The target was a DUF739 family protein.

Target sequence: MGYTYDKLRGRIIEKYGSQEKYADVLGISTNSLSKKMTGKTGFSQKDITIWADLLNIDKAEYGEYFFN

Starting nanobody, numbered sequentially along the chain: EVQLVESGGGLVQPGGSLTLSCAASGSISGINIVAWYRQAPGKKRELVAGINKRGTTHYMDSVKGRFTISRDNAKNSVYLQMNSLRAEDTAVYYCAAYDLSGDTDEYWGQGTLVTVSS

In silico complex, binder last:
């Protein structure tokens, strides 16, 4: 039905320690982040770009993190 | 729409310092992230530092301890203080702003050249 974000969630924890801390880095609410991670809010191309930059994800890896 | 104008680039000797400025055409108080990127010839553009609307900062490892990003909402400006400059810091530096309040909007400046050379 939607994408699973298990690998993305793992990278967030690895880099920032928690989803709460990462929401702080982005400057959005934890509710807004949760909506992305549960598939209630989609990722635009611009979302993927800034998230990948902050999470050090190469373009070749986008499928694994954002589209699986 | 937010327009961004960078300034402060120039030629500097290794070990020197520069302050880059990013002036916005409108209020940046609601902008989620303002970031500095850089791109050297033949390399991909890379995130250097970012600052969110609450003042939380993020730095690439190679610039930690040398560069400081700061934000002045009253002046609609973001600054990058660059100390202990090295030849590998030579690049065009770009300011970018991200509005994540709805559909993500991104805004980019024109870039300012920093050259670190003897």
């Amino acid at each position: 039905m939607g994408y699973t974000y298990d690998k993305l969630r793992g990278r967030i924890i690895e880099k920032y320690g928690s989803q709460e801390k990462y929401a702080d880095v982005l400057g959005i609410s934890t509710n807004s982040l949760s909506k992305k991670m549960t598939g209630k809010t989609g990722f635009s191309q611009k979302d993927i770009t800034i998230w990948a930059d902050l999470l050090n994800i190469d373009k070749a890896e986008y499928g694994e993190y954002f589209f699986n | 729409e937010v327009q961004l104008v960078e300034s402060g680039g120039g030629l500097v000797q290794p070990g020197g310092s520069l302050t880059l400025s990013c002036a916005a055409s409108g209020s940046i108080s609601g902008i989620n992230i303002v970031a500095w990127y850089r791109q050297a010839p033949g390399k991909k553009r890379e995130l250097v530092a970012g600052i969110n609307k609450r003042g939380t900062t993020h730095y690439m490892d190679s610039v930690k301890g040398r560069f400081t990003i700061s934000r002045d909402n009253a002046k609609n400006s973001v600054y990058l203080q660059m100390n202990s400059l090295r030849a590998e810091d030579t690049a065009v530096y770009y300011c970018a702003a991200y509005d994540l309040s709805g559909d993500t909007d991104e805004y980019w400046g024109q870039g300012t050249l920093v050259t670190v050379s003897s």

All structures and binding outcomes were computational predictions, and none was measured at the bench.

## Variant 1: R54->N + E106->L

Looked at R54->N + E106->L. Predicted call: binding essentially unchanged. In CDR2, R54 had formed a salt bridge with target D24, which the shorter, neutral N54 hardly reached. In CDR3, L106 lay against target K46 as the glutamate had. Binder N52 gained a hydrogen bond to the backbone of target V25, which may have offset the lost bridge. The starting design remained the running best.

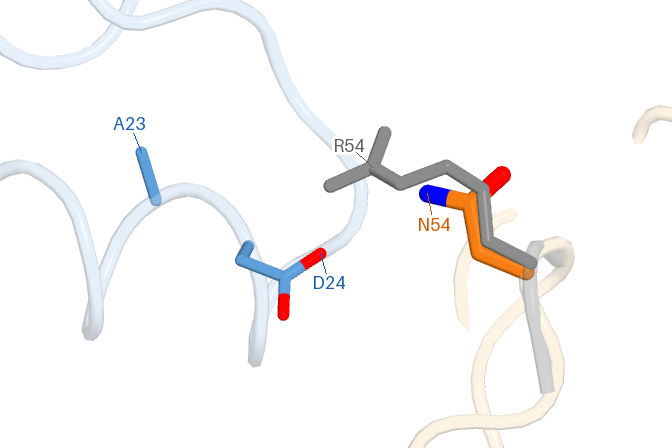
R54->N beside target A23 and D24, with the old side chain gray, the new one orange and target residues blue. Throughout, dashed lines are the polar contacts of just the one model drawn; the text counts only contacts that most of the models share.

## Variant 2: N32->M

The N32->M mutant was predicted to bind less avidly than the running best. N32, in CDR1, had hydrogen-bonded to the backbone of G27 in a target loop, whereas methionine only grazed target L26 and G27. An exposed backbone probably suited a small polar partner better than a long hydrophobic one. N32 stayed.

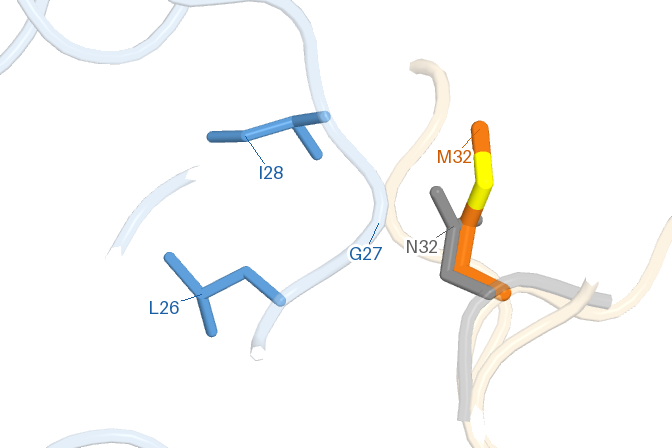
N32->M beside target L26, G27 and I28.

## Variant 3: T104->L + E106->D

For T104->L + E106->D, both in CDR3, binding was expected to be weaker than the running best's. T104 had rested against target K46 and hydrogen-bonded to target D47. Leucine, with no hydroxyl to offer, made only a backbone hydrogen bond with K46, and the shortened D106 scarcely reached that lysine. Either loss could have mattered, and neither replacement was kept.

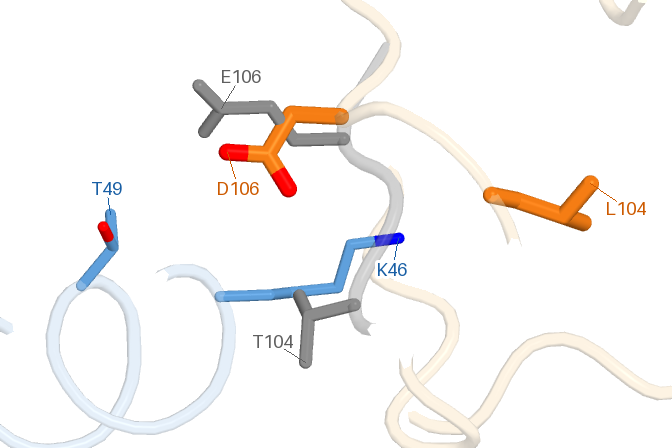
T104->L + E106->D near target K46 and T49, with the old binder laid onto the new pose.

## Variant 4: L100->F

The L100->F replacement in CDR3 was predicted to leave the nanobody better able to bind. Leucine had sat against target L26 and I28. Phenylalanine kept both contacts and also reached target I50, so its larger ring seemed to cover this hydrophobic patch more fully. This variant became the running best.

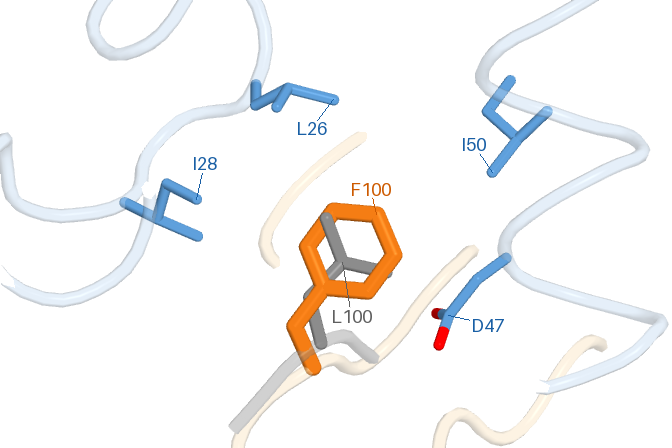
L100->F among target L26, I28, D47 and I50.

## Variant 5: I33->L + Y98->F

Next came I33->L + Y98->F. Predicted call: enhanced binding. In CDR1, position 33 traded packing against target L26 for glancing contact with V25, L26 and L54. In CDR3, F98 stayed on target I50, a nonpolar partner with no obvious use for tyrosine's hydroxyl. Binder N52 added a hydrogen bond to target D24, and binder H58 settled against target V25. The gain could not be assigned to either replacement alone, and both were carried forward.

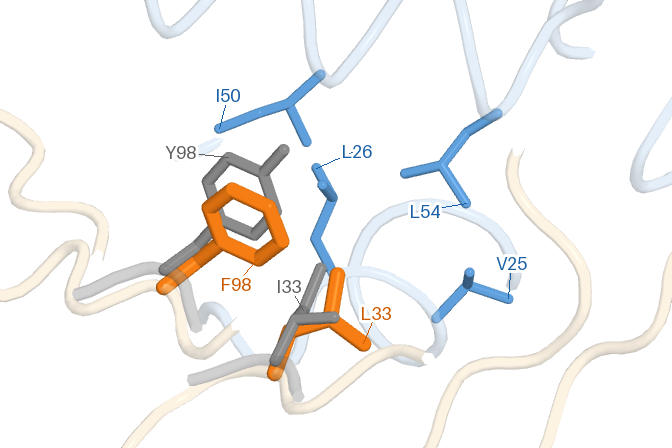
I33->L + Y98->F with target V25, L26, I50 and L54.

## Variant 6: N32->G

The N32->G mutant was modelled as binding far less avidly than the running best. Without a side chain, this CDR1 position lost its hydrogen bond to the target G27 backbone and merely brushed L26 and G27. New packing of binder L33 against target I50 did not compensate. Methionine had lost the same bond, suggesting that it mattered, and glycine may also have loosened the loop. N32 was retained.

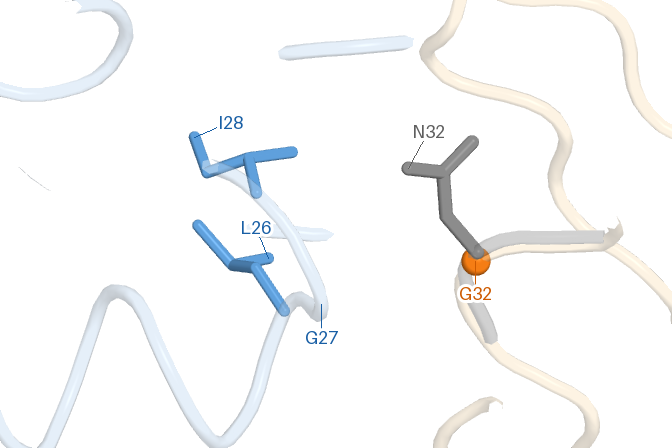
N32->G beside target L26, G27 and I28.

## Variant 7: T56->N + E106->Y

For T56->N + E106->Y, expected binding was about on par with the running best's. In CDR2, N56 reproduced threonine's hydrogen bond and packing with target D24. In CDR3, Y106 extended beyond target K46 to T49 and I50. Binder N32 and L33 also gained packing, but binder L47 came off target D53 and binder H58 lost its hydrogen bond to target Y16. Gains and losses may have cancelled, and the pair was not adopted.

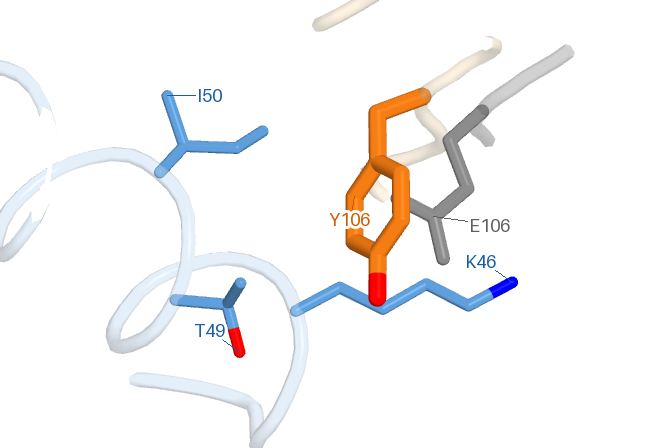
E106->Y with target K46, T49 and I50.

## Variant 8: T104->D

The T104->D replacement was predicted to leave the nanobody much less able to bind. This CDR3 threonine had hydrogen-bonded to target D47. Aspartate instead made a hydrogen bond to target S44 and a backbone one with K46, while placing its negative charge close to that of D47. Repulsion and the lost D47 bond probably outweighed the new contacts, which included binder L33 against target I50. T104 stayed.

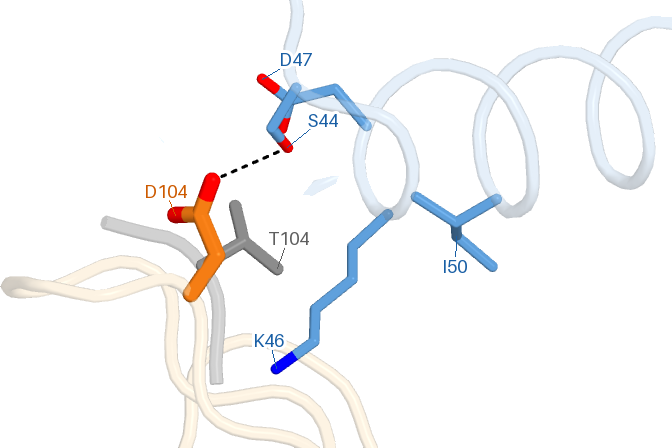
T104->D among target S44, K46, D47 and I50.

## Variant 9: F100->L

Looked at F100->L. Predicted call: reduced binding. Back in CDR3, leucine still met target L26 and I28 but fell short of I50. Binder L33 picked up a contact with I50, apparently an inadequate substitute. The result mirrored variant 4 and supported the idea that the ring's reach across the patch mattered. F100 was kept.

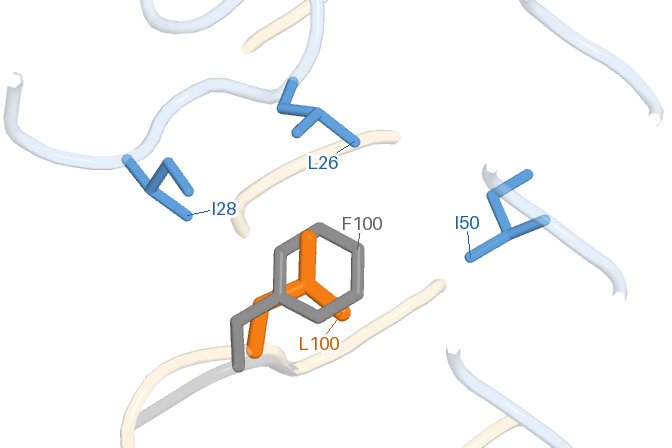
F100->L with target L26, I28 and I50.

## Variant 10: F98->T

The F98->T mutant was expected to bind less avidly than the running best. Threonine still touched target I50 from CDR3, but contacts shifted elsewhere. The binder's framework lost the Y37 hydrogen bond and L47 packing with target D53, and binder H58 lost its bond to target Y16. A salt bridge from binder R45 to D53 and extra CDR1 packing did not make up the difference. The ring's bulk may have helped set how the framework sat on the target, and F98 stayed.

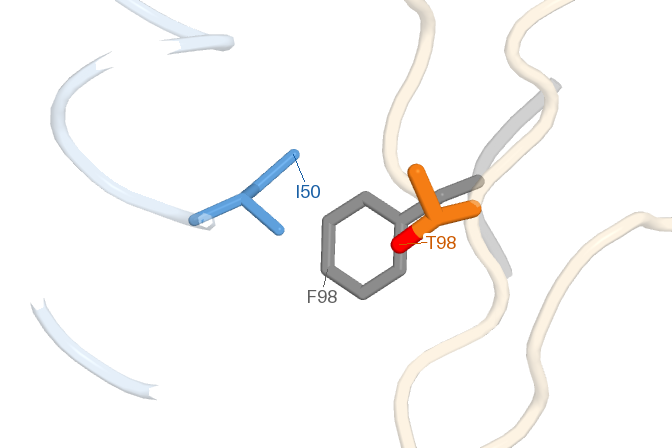
F98->T beside target I50.

## Variant 11: L33->F + F100->I

For L33->F + F100->I, computed binding was far weaker than the running best's. In CDR1, F33 pressed against target I50 and L54, where leucine had made only light contact with the target. In CDR3, I100 held target I28 but gave up L26 and I50. Binder N52 also lost a hydrogen bond to target D24, and binder H58 left target V25. Poorer coverage of the hydrophobic patch was a plausible cause, although neither replacement was tested alone. Both were dropped.

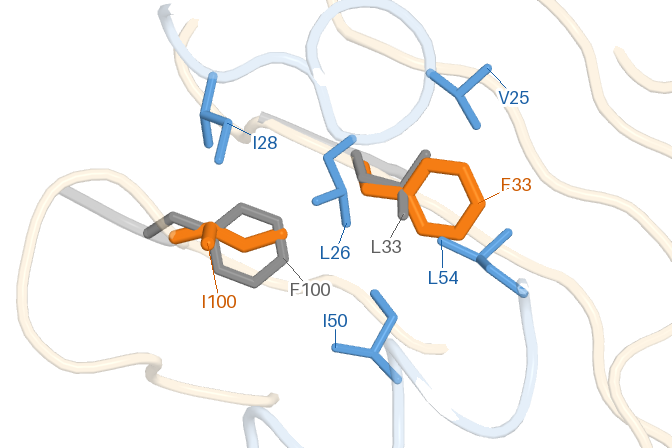
L33->F + F100->I among target V25, L26, I28, I50 and L54.

## Variant 12: N52->I + T104->E

The N52->I + T104->E pair was predicted to leave the nanobody far less able to bind. In CDR2, N52 had hydrogen-bonded to target D24, including its backbone, and lain against G27. In CDR3, T104 had engaged target K46 and D47. The variant could not be placed reliably on the target, so there were no new contacts to interpret. On chemistry alone, isoleucine could not supply asparagine's hydrogen bonds, and glutamate might have repelled D47. The running best stood.

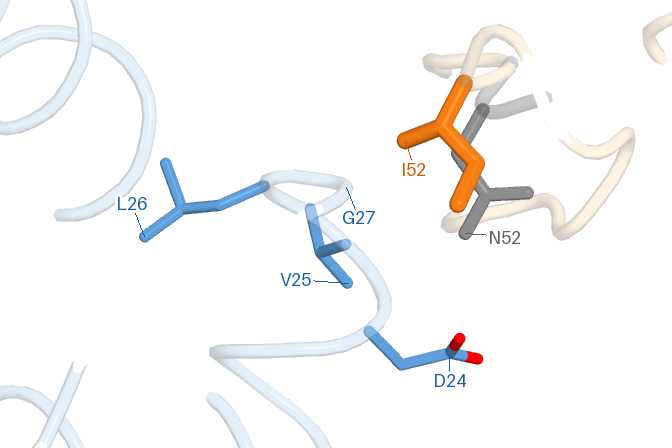
N52->I with target D24, V25, L26 and G27.

## Variant 13: F98->L

Next came F98->L in CDR3. Predicted call: reduced binding. Leucine kept the contact with target I50, yet binder Y37 again lost its hydrogen bond to target D53 and binder L47 its packing there. Binder T56 also lost its bond to target D24. As with threonine, binder R45 bridged to D53 and CDR1 gained packing. The repeated pattern suggested that hydrophobicity was not enough here and that the ring's size or shape mattered. F98 was retained.

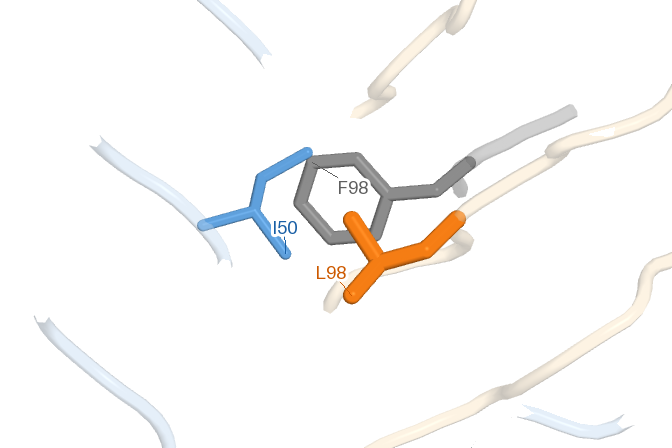
F98->L beside target I50.

## Variant 14: H58->N

The H58->N mutant was predicted to bind more avidly than the running best. At this CDR2 position, asparagine did what histidine had done, hydrogen-bonding to target Y16 and lying against Y16 and V25. The only addition was packing between binder N32 and target G27. The smaller amide may have fitted more easily, but the contacts did not clearly explain the gain. N58 was carried forward.

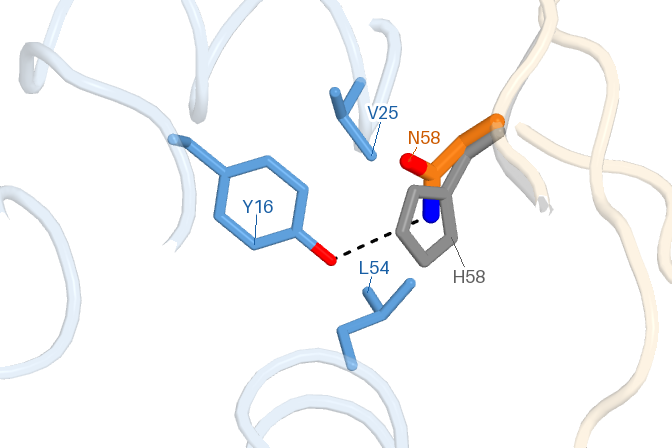
H58->N with target Y16, V25 and L54.

## Variant 15: F100->Y

For F100->Y, binding was expected to be much weaker than the running best's. From CDR3, tyrosine met target L26, I28 and I50 just as phenylalanine had, so the contacts alone gave no explanation. One possibility was the cost of drawing a hydroxyl out of water and into a nonpolar patch without a hydrogen-bonding partner. F100 stayed.

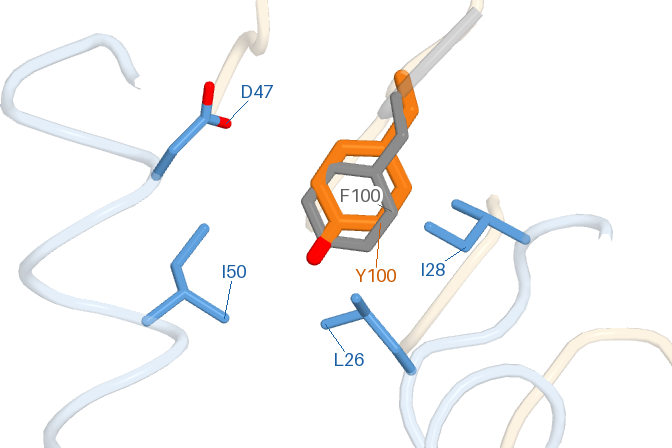
F100->Y among target L26, I28, D47 and I50.

## Variant 16: N58->W + F100->I

The N58->W + F100->I pair was modelled as leaving the nanobody much less able to bind. In CDR2, tryptophan preserved the hydrogen bond and packing with target Y16 but exchanged V25 for L54. In CDR3, I100 again kept only target I28, losing L26 and I50. The parallel with variant 11 cast suspicion on the short, branched isoleucine, though tryptophan's bulk could also have contributed. Neither was kept.

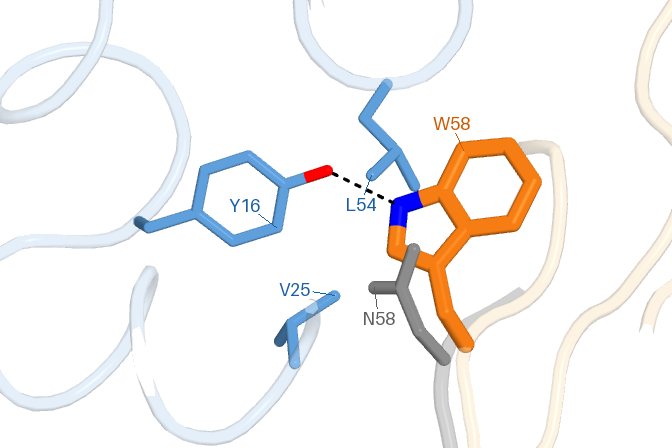
N58->W with target Y16, V25 and L54.

## The overall best

Variant 14 ranked highest, carrying I33->L + H58->N + Y98->F + L100->F. Its interface was modelled with confidence, and its predicted binding was far better than the starting design's.

Final sequence: EVQLVESGGGLVQPGGSLTLSCAASGSISGINLVAWYRQAPGKKRELVAGINKRGTTNYMDSVKGRFTISRDNAKNSVYLQMNSLRAEDTAVYYCAAFDFSGDTDEYWGQGTLVTVSS

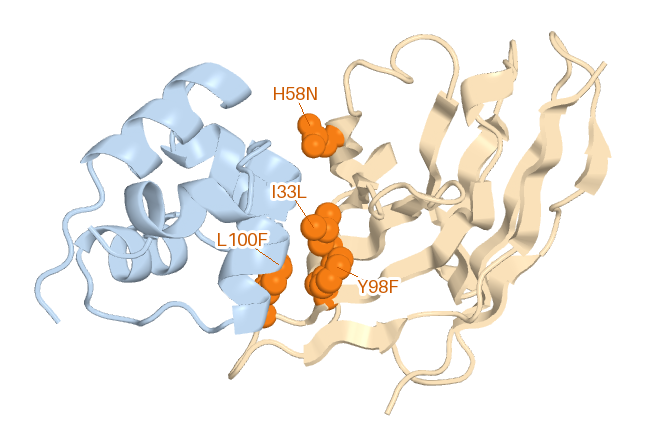
The whole final complex, with the target pale blue, the binder pale orange and the side chains that differ from the start as orange spheres.

## What this target wanted from a binder

The predictions favored nonpolar aromatic rings over the patch formed by target L26, I28 and I50. Phenylalanine fared best at binder position 100, where leucine was poorer and tyrosine much poorer, as were both variants containing isoleucine. At binder position 98, phenylalanine outranked both leucine and threonine.

Around that patch, the predictions favored small, neutral hydrogen-bonding side chains: binder N32 for the target G27 backbone, N58 for target Y16, and T104 for target D47. In the best model, binder N52, R54 and T56 gathered around target D24, while framework Y37 and L47 met target D53, with L47 also reaching L54. Binder positions 54, 56 and 106 tolerated some change, and leucine was carried at 33, though all were examined only in paired replacements.

The predictions argued against an acidic side chain near target D47, an added hydroxyl on the ring at 100, a smaller residue at 98 or 100, and any replacement that gave up the hydrogen bond to the target G27 backbone.